The target was a VapC family toxin from a type II toxin-antitoxin system of Rhizobium. Its binding site was a largely nonpolar patch of helices and adjoining loops, bordered by charged side chains.

Target sequence: MKILLDTPVLLWVAADSVELDEPARRLILDDGNDLYFSAASIWEIGLRGASSFDGPPVDVRMLRRGLLDAGYREVPLRSEHAMAVGDFEDLPVDSFARLLLAQARYEGLLLMTAKPGLIAQKAGILPI

Starting minibinder, 73 residues: MSEFSEESKKYIRRLARELNGFYSPPFFGLLLFFLFRYAKKNGYKNVEELLSNREDVKKVLKKFRRRMEEAAA

Folding the sequences together gives this model.
């Protein structure tokens, strides 16, 4: 599977957080899966701070380097992603979550998320 | 296939602190992935086999620290 992690999940994985449940850990450790992170998540963390996700301060340069070295693939932000956000304007989720969903749909990735508003979508979602 | 045991995680945390005074809780999961990939690339049967080779573990920990510090420079 090709799996895009949303921003909270990305931070949980980076820290080996207990918030990451056992089924999600198995998917992430399975080398048959391709793991992705978005440049939009790097921006969200840099803009809002990791404390917005109940985490300690995080240097986004270190985070990005560690993810790439761990074998994660980066999804750059493209205009096609931004244009696709309009398909999700009615979802009860924040703008960053809508953008990540739009990126996942456009790029053919499964979005791993714990956000109830995204889980309700079902299609293309890996709920955790 | 099993994850790192809690004993293995405790051992890795101790080595990371002792080796260079480096300990980074927000990136500990990425360190575990880095070790896991090293074990696979270097012909270890599993991570536990890698962890029994103290010299290789030290090498991986030092490389991880260096790459993280260089990224932040």
């Amino acid at each position: 599977m090709k799996i895009l992690l949303d921003t909270p999940v990305l931070l949980w994985v980076a820290a080996d957080s207990v918030e990451l449940d056992e089924p999600a850990r198995r998917l992430i450790l399975d080398d048959g899966n391709d793991l992705y992170f978005s440049a939009a998540s790097i921006w969200e963390i840099g803009l809002r701070g990791a404390s917005s996700f109940d985490g300690p301060p995080v240097d986004v340069r270190m985070l990005r380097r560690g993810l790439l070295d761990a074998g994660y693939r980066e999804v750059p932000l493209r205009s096609e992603h931004a244009m696709a956000v309009g398909d999700f304007e009615d979802l009860p989720v924040d703008s960053f979550a809508r953008l990540l969903l739009a990126q996942a749909r456009y790029e053919g990735l499964l979005l791993m998320t714990a956000k109830p508003g995204l889980i309700a979508q079902k299609a293309g979602i890996l709920p955790i | 296939m099993s994850e790192f045991s809690e004993e293995s995680k405790k051992y890795i945390r101790r080595l990371a602190r002792e080796l260079n005074g480096f300990y980074s809780p927000p990136f500990f999961g990425l360190l575990l992935f880095f070790l896991f990939r090293y074990a696979k690339k270097n012909g270890y049967k599993n991570v536990e086999e890698l962890l029994s080779n103290r010299e290789d573990v030290k090498k991986v920990l030092k490389k991880f620290r260096r790459r993280m510090e260089e990224a932040a420079a």

All structures and binding outcomes here were computed, so they are plausible estimates rather than measurements.

In the starting model, binder residues 28 to 30, at the beginning of helix 2, made backbone hydrogen bonds with target Ala14. The preceding loop lay against nonpolar target residues, and binder helix 4 covered the target helix running from Arg61 to Asp69. Each variant carried one binder mutation and was compared with the template, meaning the best design up to that point.

The first variant, p.Phe27Tyr, added a hydroxyl to a loop residue that rested against target Val58, Met62 and Leu63. It was an equally good predicted binder and was not kept. The tyrosine hydrogen-bonded to the backbone of target Asp59 but lost Val58, apparently for no net benefit.

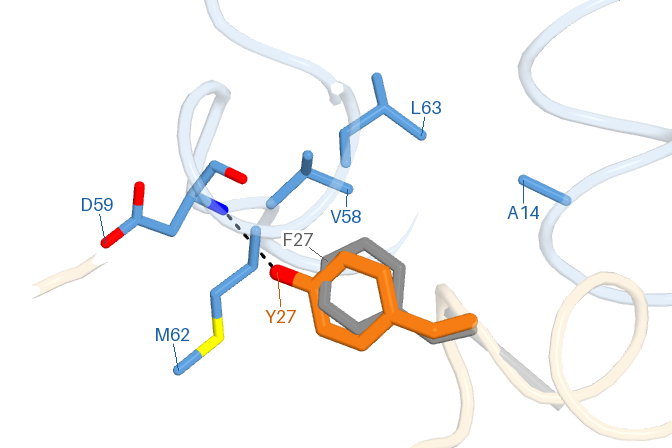
Binder p.Phe27Tyr with the old side chain in gray, the new one in orange, and target residues including Val58, Asp59, Met62 and Leu63 in blue. These views use one predicted model apiece and draw its polar contacts as dashes; the text counts only contacts that most of the models share.

In helix 2, p.Phe28Lys replaced a residue whose only steady target contact was its backbone hydrogen bond to Ala14. The result was a far poorer predicted binder. Lys28 kept that bond and formed a salt bridge with target Asp16, while binder Lys9 lost its own bridge to Asp16. One ion pair thus replaced another, at the cost of a ring that may have supported the start of the helix.

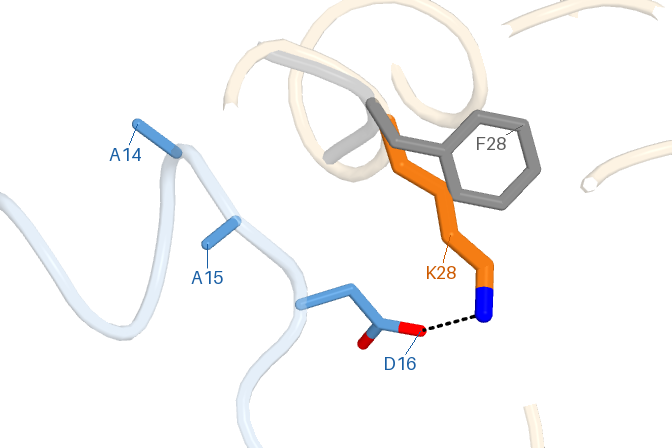
Binder p.Phe28Lys beside target Ala14, Ala15 and Asp16.

With p.Phe27Ile, a branched aliphatic side chain replaced the ring lying on target Val58, Met62 and Leu63. This variant was a much poorer predicted binder, and it could not be placed reliably on the target. Hydrophobicity alone seemed insufficient here, perhaps because isoleucine lacks the reach and flat face of a ring.

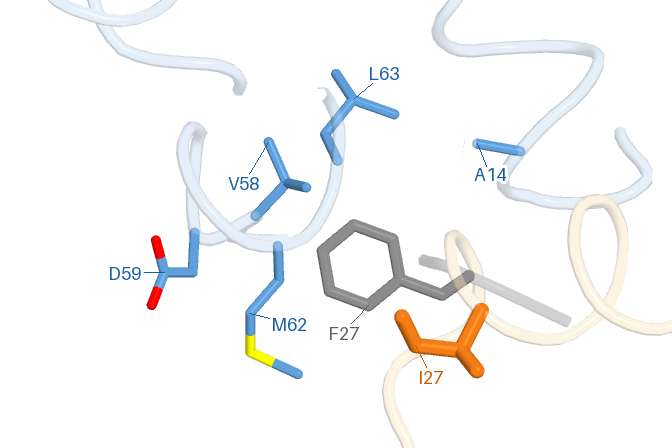
Binder p.Phe27Ile with target Val58, Met62 and Leu63.

In helix 4, p.Arg67His changed a residue that formed a salt bridge with target Asp69 and lay against the like-charged target Arg65. It gave a far poorer predicted binder, with no dependable model of the complex. Shorter and mostly neutral, histidine probably could not maintain the bridge, a loss that may have outweighed any relief from repulsion.

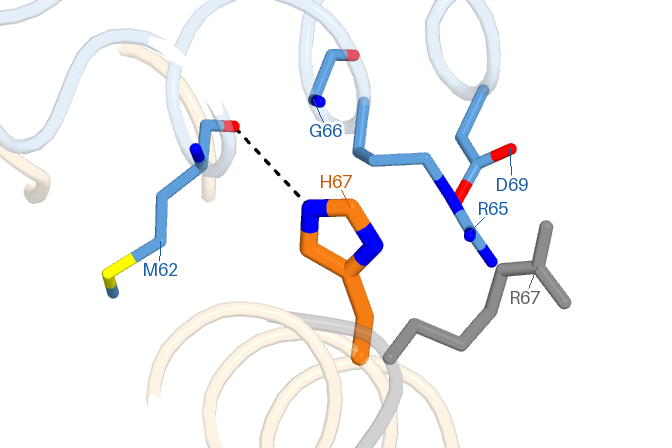
Binder p.Arg67His near target Arg65 and Asp69.

One turn further along, p.Ala71Phe enlarged a small residue in contact with target Arg65. The variant was a much poorer predicted binder, and its position on the target was uncertain. There may have been no room for a ring where the two helices met.

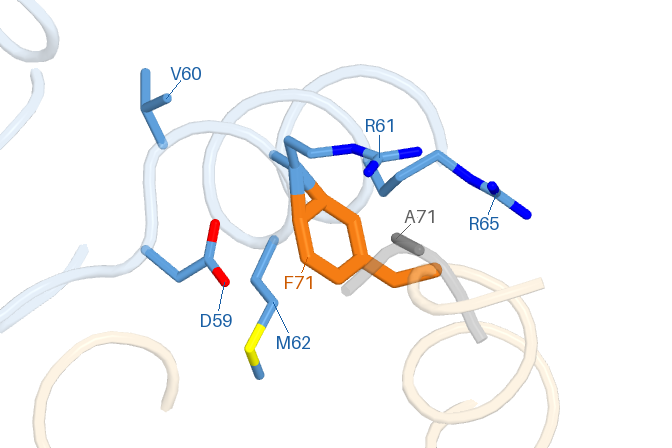
Binder p.Ala71Phe with target Arg61, Met62 and Arg65.

The mutation p.Glu69Lys reversed the charge of a helix 4 residue that only grazed target Met62. A far poorer predicted binder resulted, without a reliable bound arrangement. So faint a contact did not explain the loss, though the glutamate may have helped balance the binder's many positive charges.

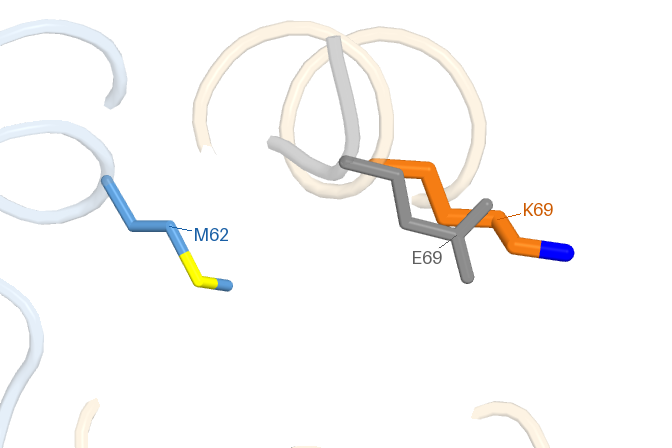
Binder p.Glu69Lys and target Met62.

Near the binder's N terminus, p.Glu3Phe replaced a loop residue that touched target Leu29 and sat close to the like-charged target Glu22. This was a better predicted binder and became the template. Phe3 still touched Leu29, so the gain plausibly came from removing the repulsion and giving the leucine a nonpolar partner. It held even though binder Glu6 now approached the acidic target Asp16.

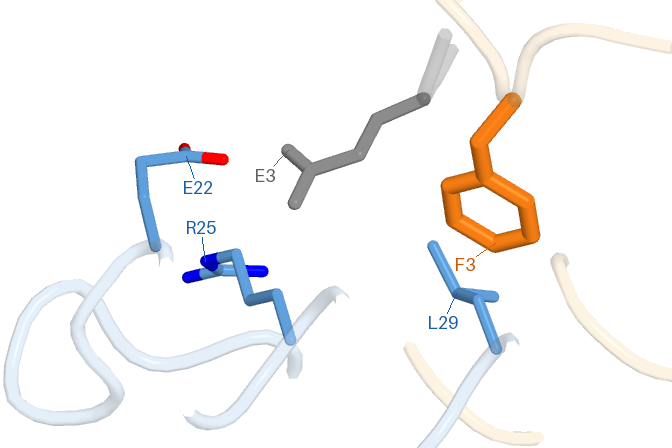
Binder p.Glu3Phe among target Glu22, Arg25 and Leu29.

On the Phe3 template, p.Leu30Ile altered a helix 2 residue that nestled against target Ala14, Gly66 and Leu67 and made a backbone hydrogen bond to Ala14. The variant was a poorer predicted binder. Ile30 retained all these contacts, so they offered no explanation. Branching close to the backbone may have suited the helix or the local fit less well.

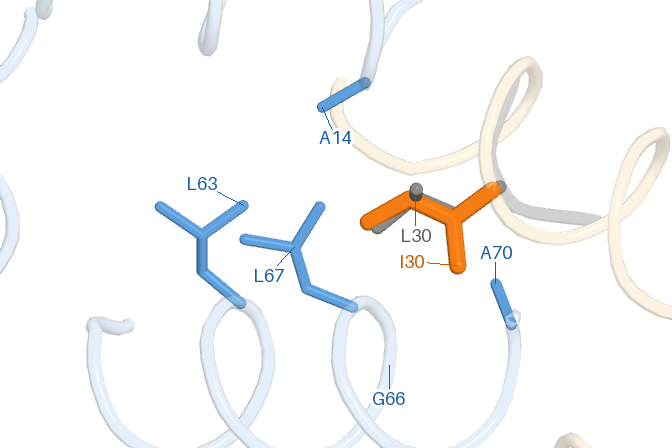
Binder p.Leu30Ile with target Ala14, Gly66 and Leu67.

Next, p.Phe27Tyr was repeated alongside Phe3, again changing the ring on target Val58, Met62 and Leu63. It was neither a better nor a poorer predicted binder, and Phe27 stayed. This time the tyrosine kept all those neighbors while bonding to the backbone of target Asp59. The new bond may only have repaid the cost of stripping water from the hydroxyl.

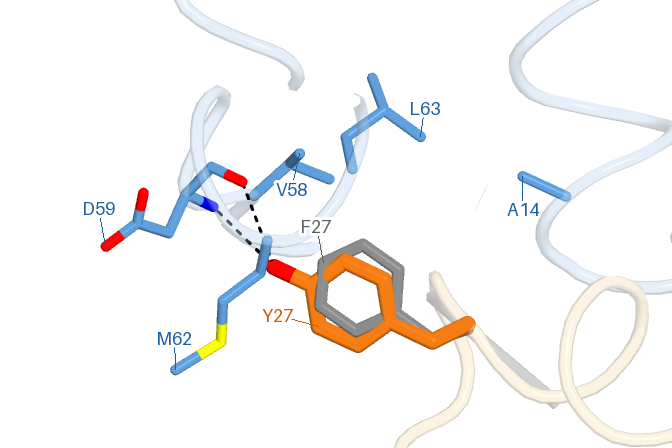
Binder p.Phe27Tyr with target Val58, Asp59, Met62 and Leu63.

The mutation p.Phe3His put a smaller, more polar ring in place of the one touching target Leu29. It produced a poorer predicted binder. His3 hardly reached the leucine, which suggested that nonpolar contact mattered here beyond the absence of a negative charge.

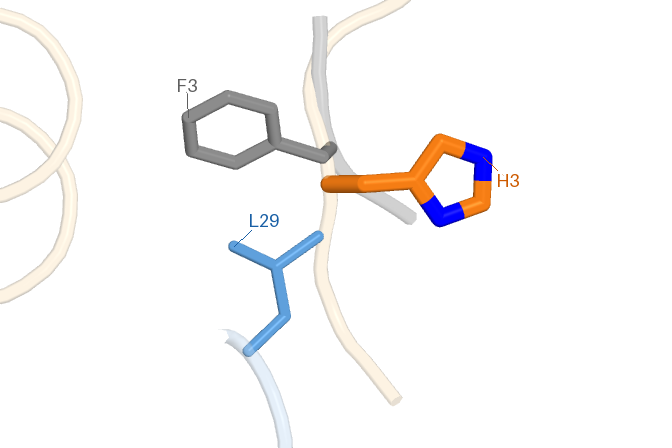
Binder p.Phe3His beside target Leu29.

With p.Phe28Met, a flexible nonpolar chain replaced the ring of the residue whose backbone bonded to target Ala14. The variant proved a far poorer predicted binder. The bond survived, and small contact shifts elsewhere did not account for the drop. Since lysine had also fared badly, the ring itself probably helped shape this part of the binder.

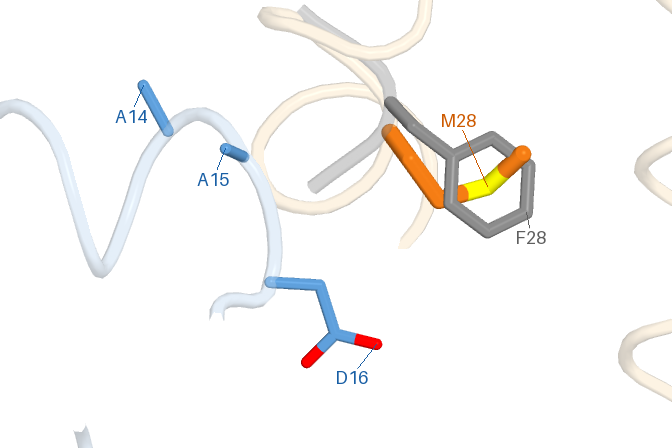
Binder p.Phe28Met near target Ala14, Ala15 and Asp16.

In the loop before helix 2, p.Pro25Met changed a residue that merely brushed target Ala15. It was a comparable predicted binder and was not carried forward. Methionine made the same marginal contact, suggesting that this side chain contributed little to the interface.

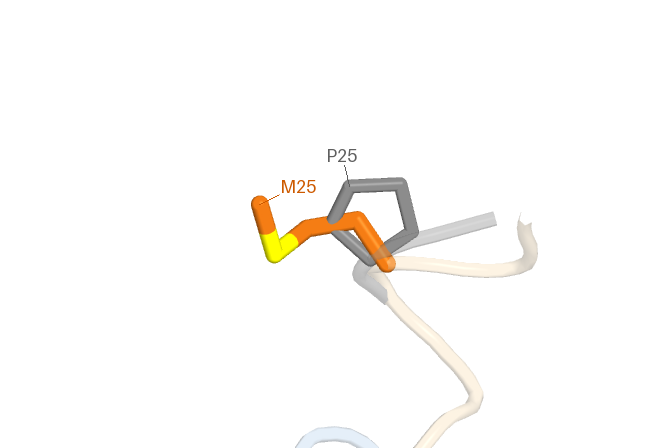
Binder p.Pro25Met, with no target residue close enough to be drawn.

In the same loop, p.Tyr23Phe removed the hydroxyl from a residue with no consistent target contact. This made a poorer predicted binder. Phe23 had no steady contact either, although binder Pro25 now met target Pro56 and binder Phe64 met target Gly66. Those gains left the outcome unexplained, but the hydroxyl may have served a role within the binder.

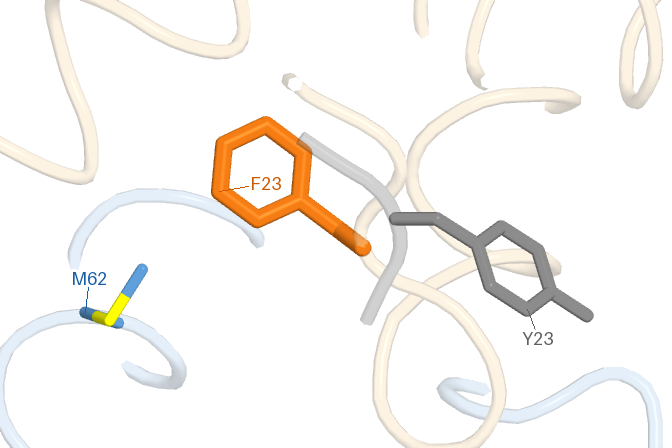
Binder p.Tyr23Phe and target Met62.

Along helix 2, p.Phe33Trp enlarged a ring that lay against target Val13, Ile28 and Leu29. The variant was about as good a predicted binder as the template, which was retained. Trp33 kept Ile28 and Leu29 and traded Val13 for target Ala70, while binder Pro26 lost target Val58. The larger ring seemed to redistribute the packing without improving it.

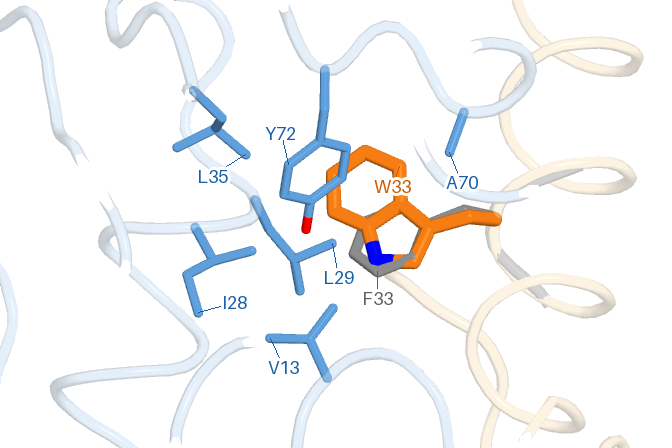
Binder p.Phe33Trp among target Val13, Ile28, Leu29, Ala70 and Tyr72.

At the same position, p.Phe33Gln swapped the ring on target Val13, Ile28 and Leu29 for a polar amide. A better predicted binder emerged, and the template now carried both Phe3 and Gln33. The glutamine gave up those nonpolar contacts but touched target Tyr72 and hydrogen-bonded to it. Binder Lys40 also settled against target Asp31, and binder Glu6 no longer sat near target Asp16. A well-placed polar bond was probably worth more here than the packing of either ring.

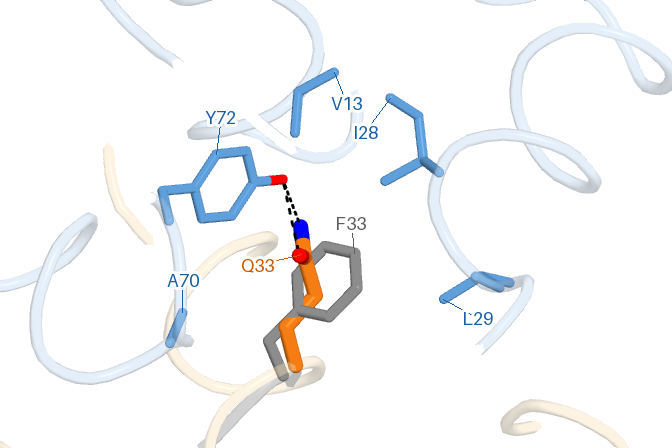
Binder p.Phe33Gln among target Val13, Ile28, Leu29, Ala70 and Tyr72.

On that template, p.Gly29Ala added a methyl group to a helix 2 residue whose backbone bonded to target Ala14. It was a much poorer predicted binder, and no trustworthy placement was found. The two backbones likely approached too closely to admit even this small side chain.

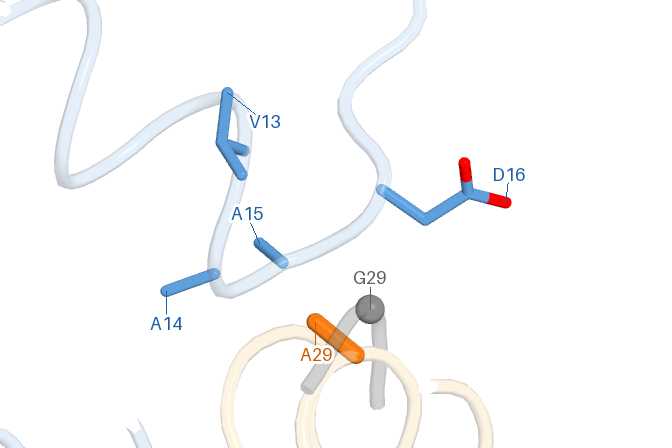
Binder p.Gly29Ala laid onto the earlier design's pose, with target Val13, Ala14, Ala15 and Asp16.

In helix 1, p.Asn20Gly removed a side chain that had no lasting contact with the target. The variant was a similar predicted binder, so Asn20 remained. Glycine made no steady contact either, consistent with a position outside the interface.

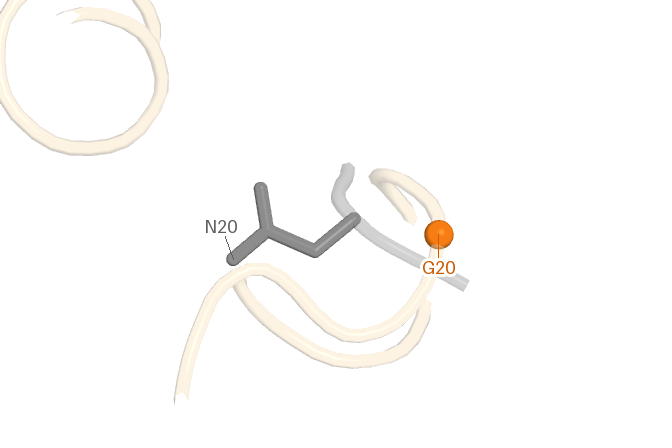
Binder p.Asn20Gly, with no target residue near enough to be shown.

The best design overall was p.Glu3Phe/p.Phe33Gln, a far better predicted binder than the starting design, with a confidently modelled interface.

Final sequence: MSFFSEESKKYIRRLARELNGFYSPPFFGLLLQFLFRYAKKNGYKNVEELLSNREDVKKVLKKFRRRMEEAAA

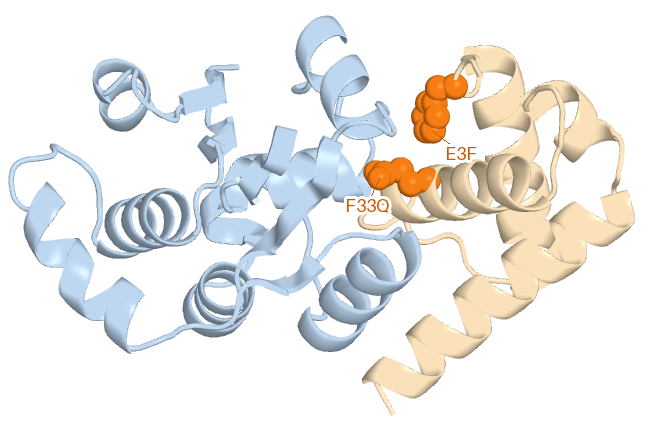
The whole final complex, with the target in pale blue, the binder in pale orange and the side chains that differ from the start as orange spheres.

Taken together, the predictions favored a binder whose backbone hydrogen-bonded to target Ala14 and Ala15, through Pro26 and the start of helix 2. That segment did best with phenylalanine at 28, glycine at 29 and leucine at 30, beside a phenylalanine or tyrosine at 27 covering target Met62 and Leu63. Further out, the models preferred a nonpolar ring at binder position 3 against target Leu29, and glutamine at 33 bonding to target Tyr72. Salt bridges lined the rim, from binder Lys9, Lys40 and Arg67 to target Asp16, Asp31 and Asp69, respectively.

The predictions disfavored added bulk at binder positions 29 and 71, loss of the ring at 27 or 28, isoleucine at 30, and histidine at 3 or 67. They also favored keeping binder Tyr23 and Glu69, even though neither made much contact with the target.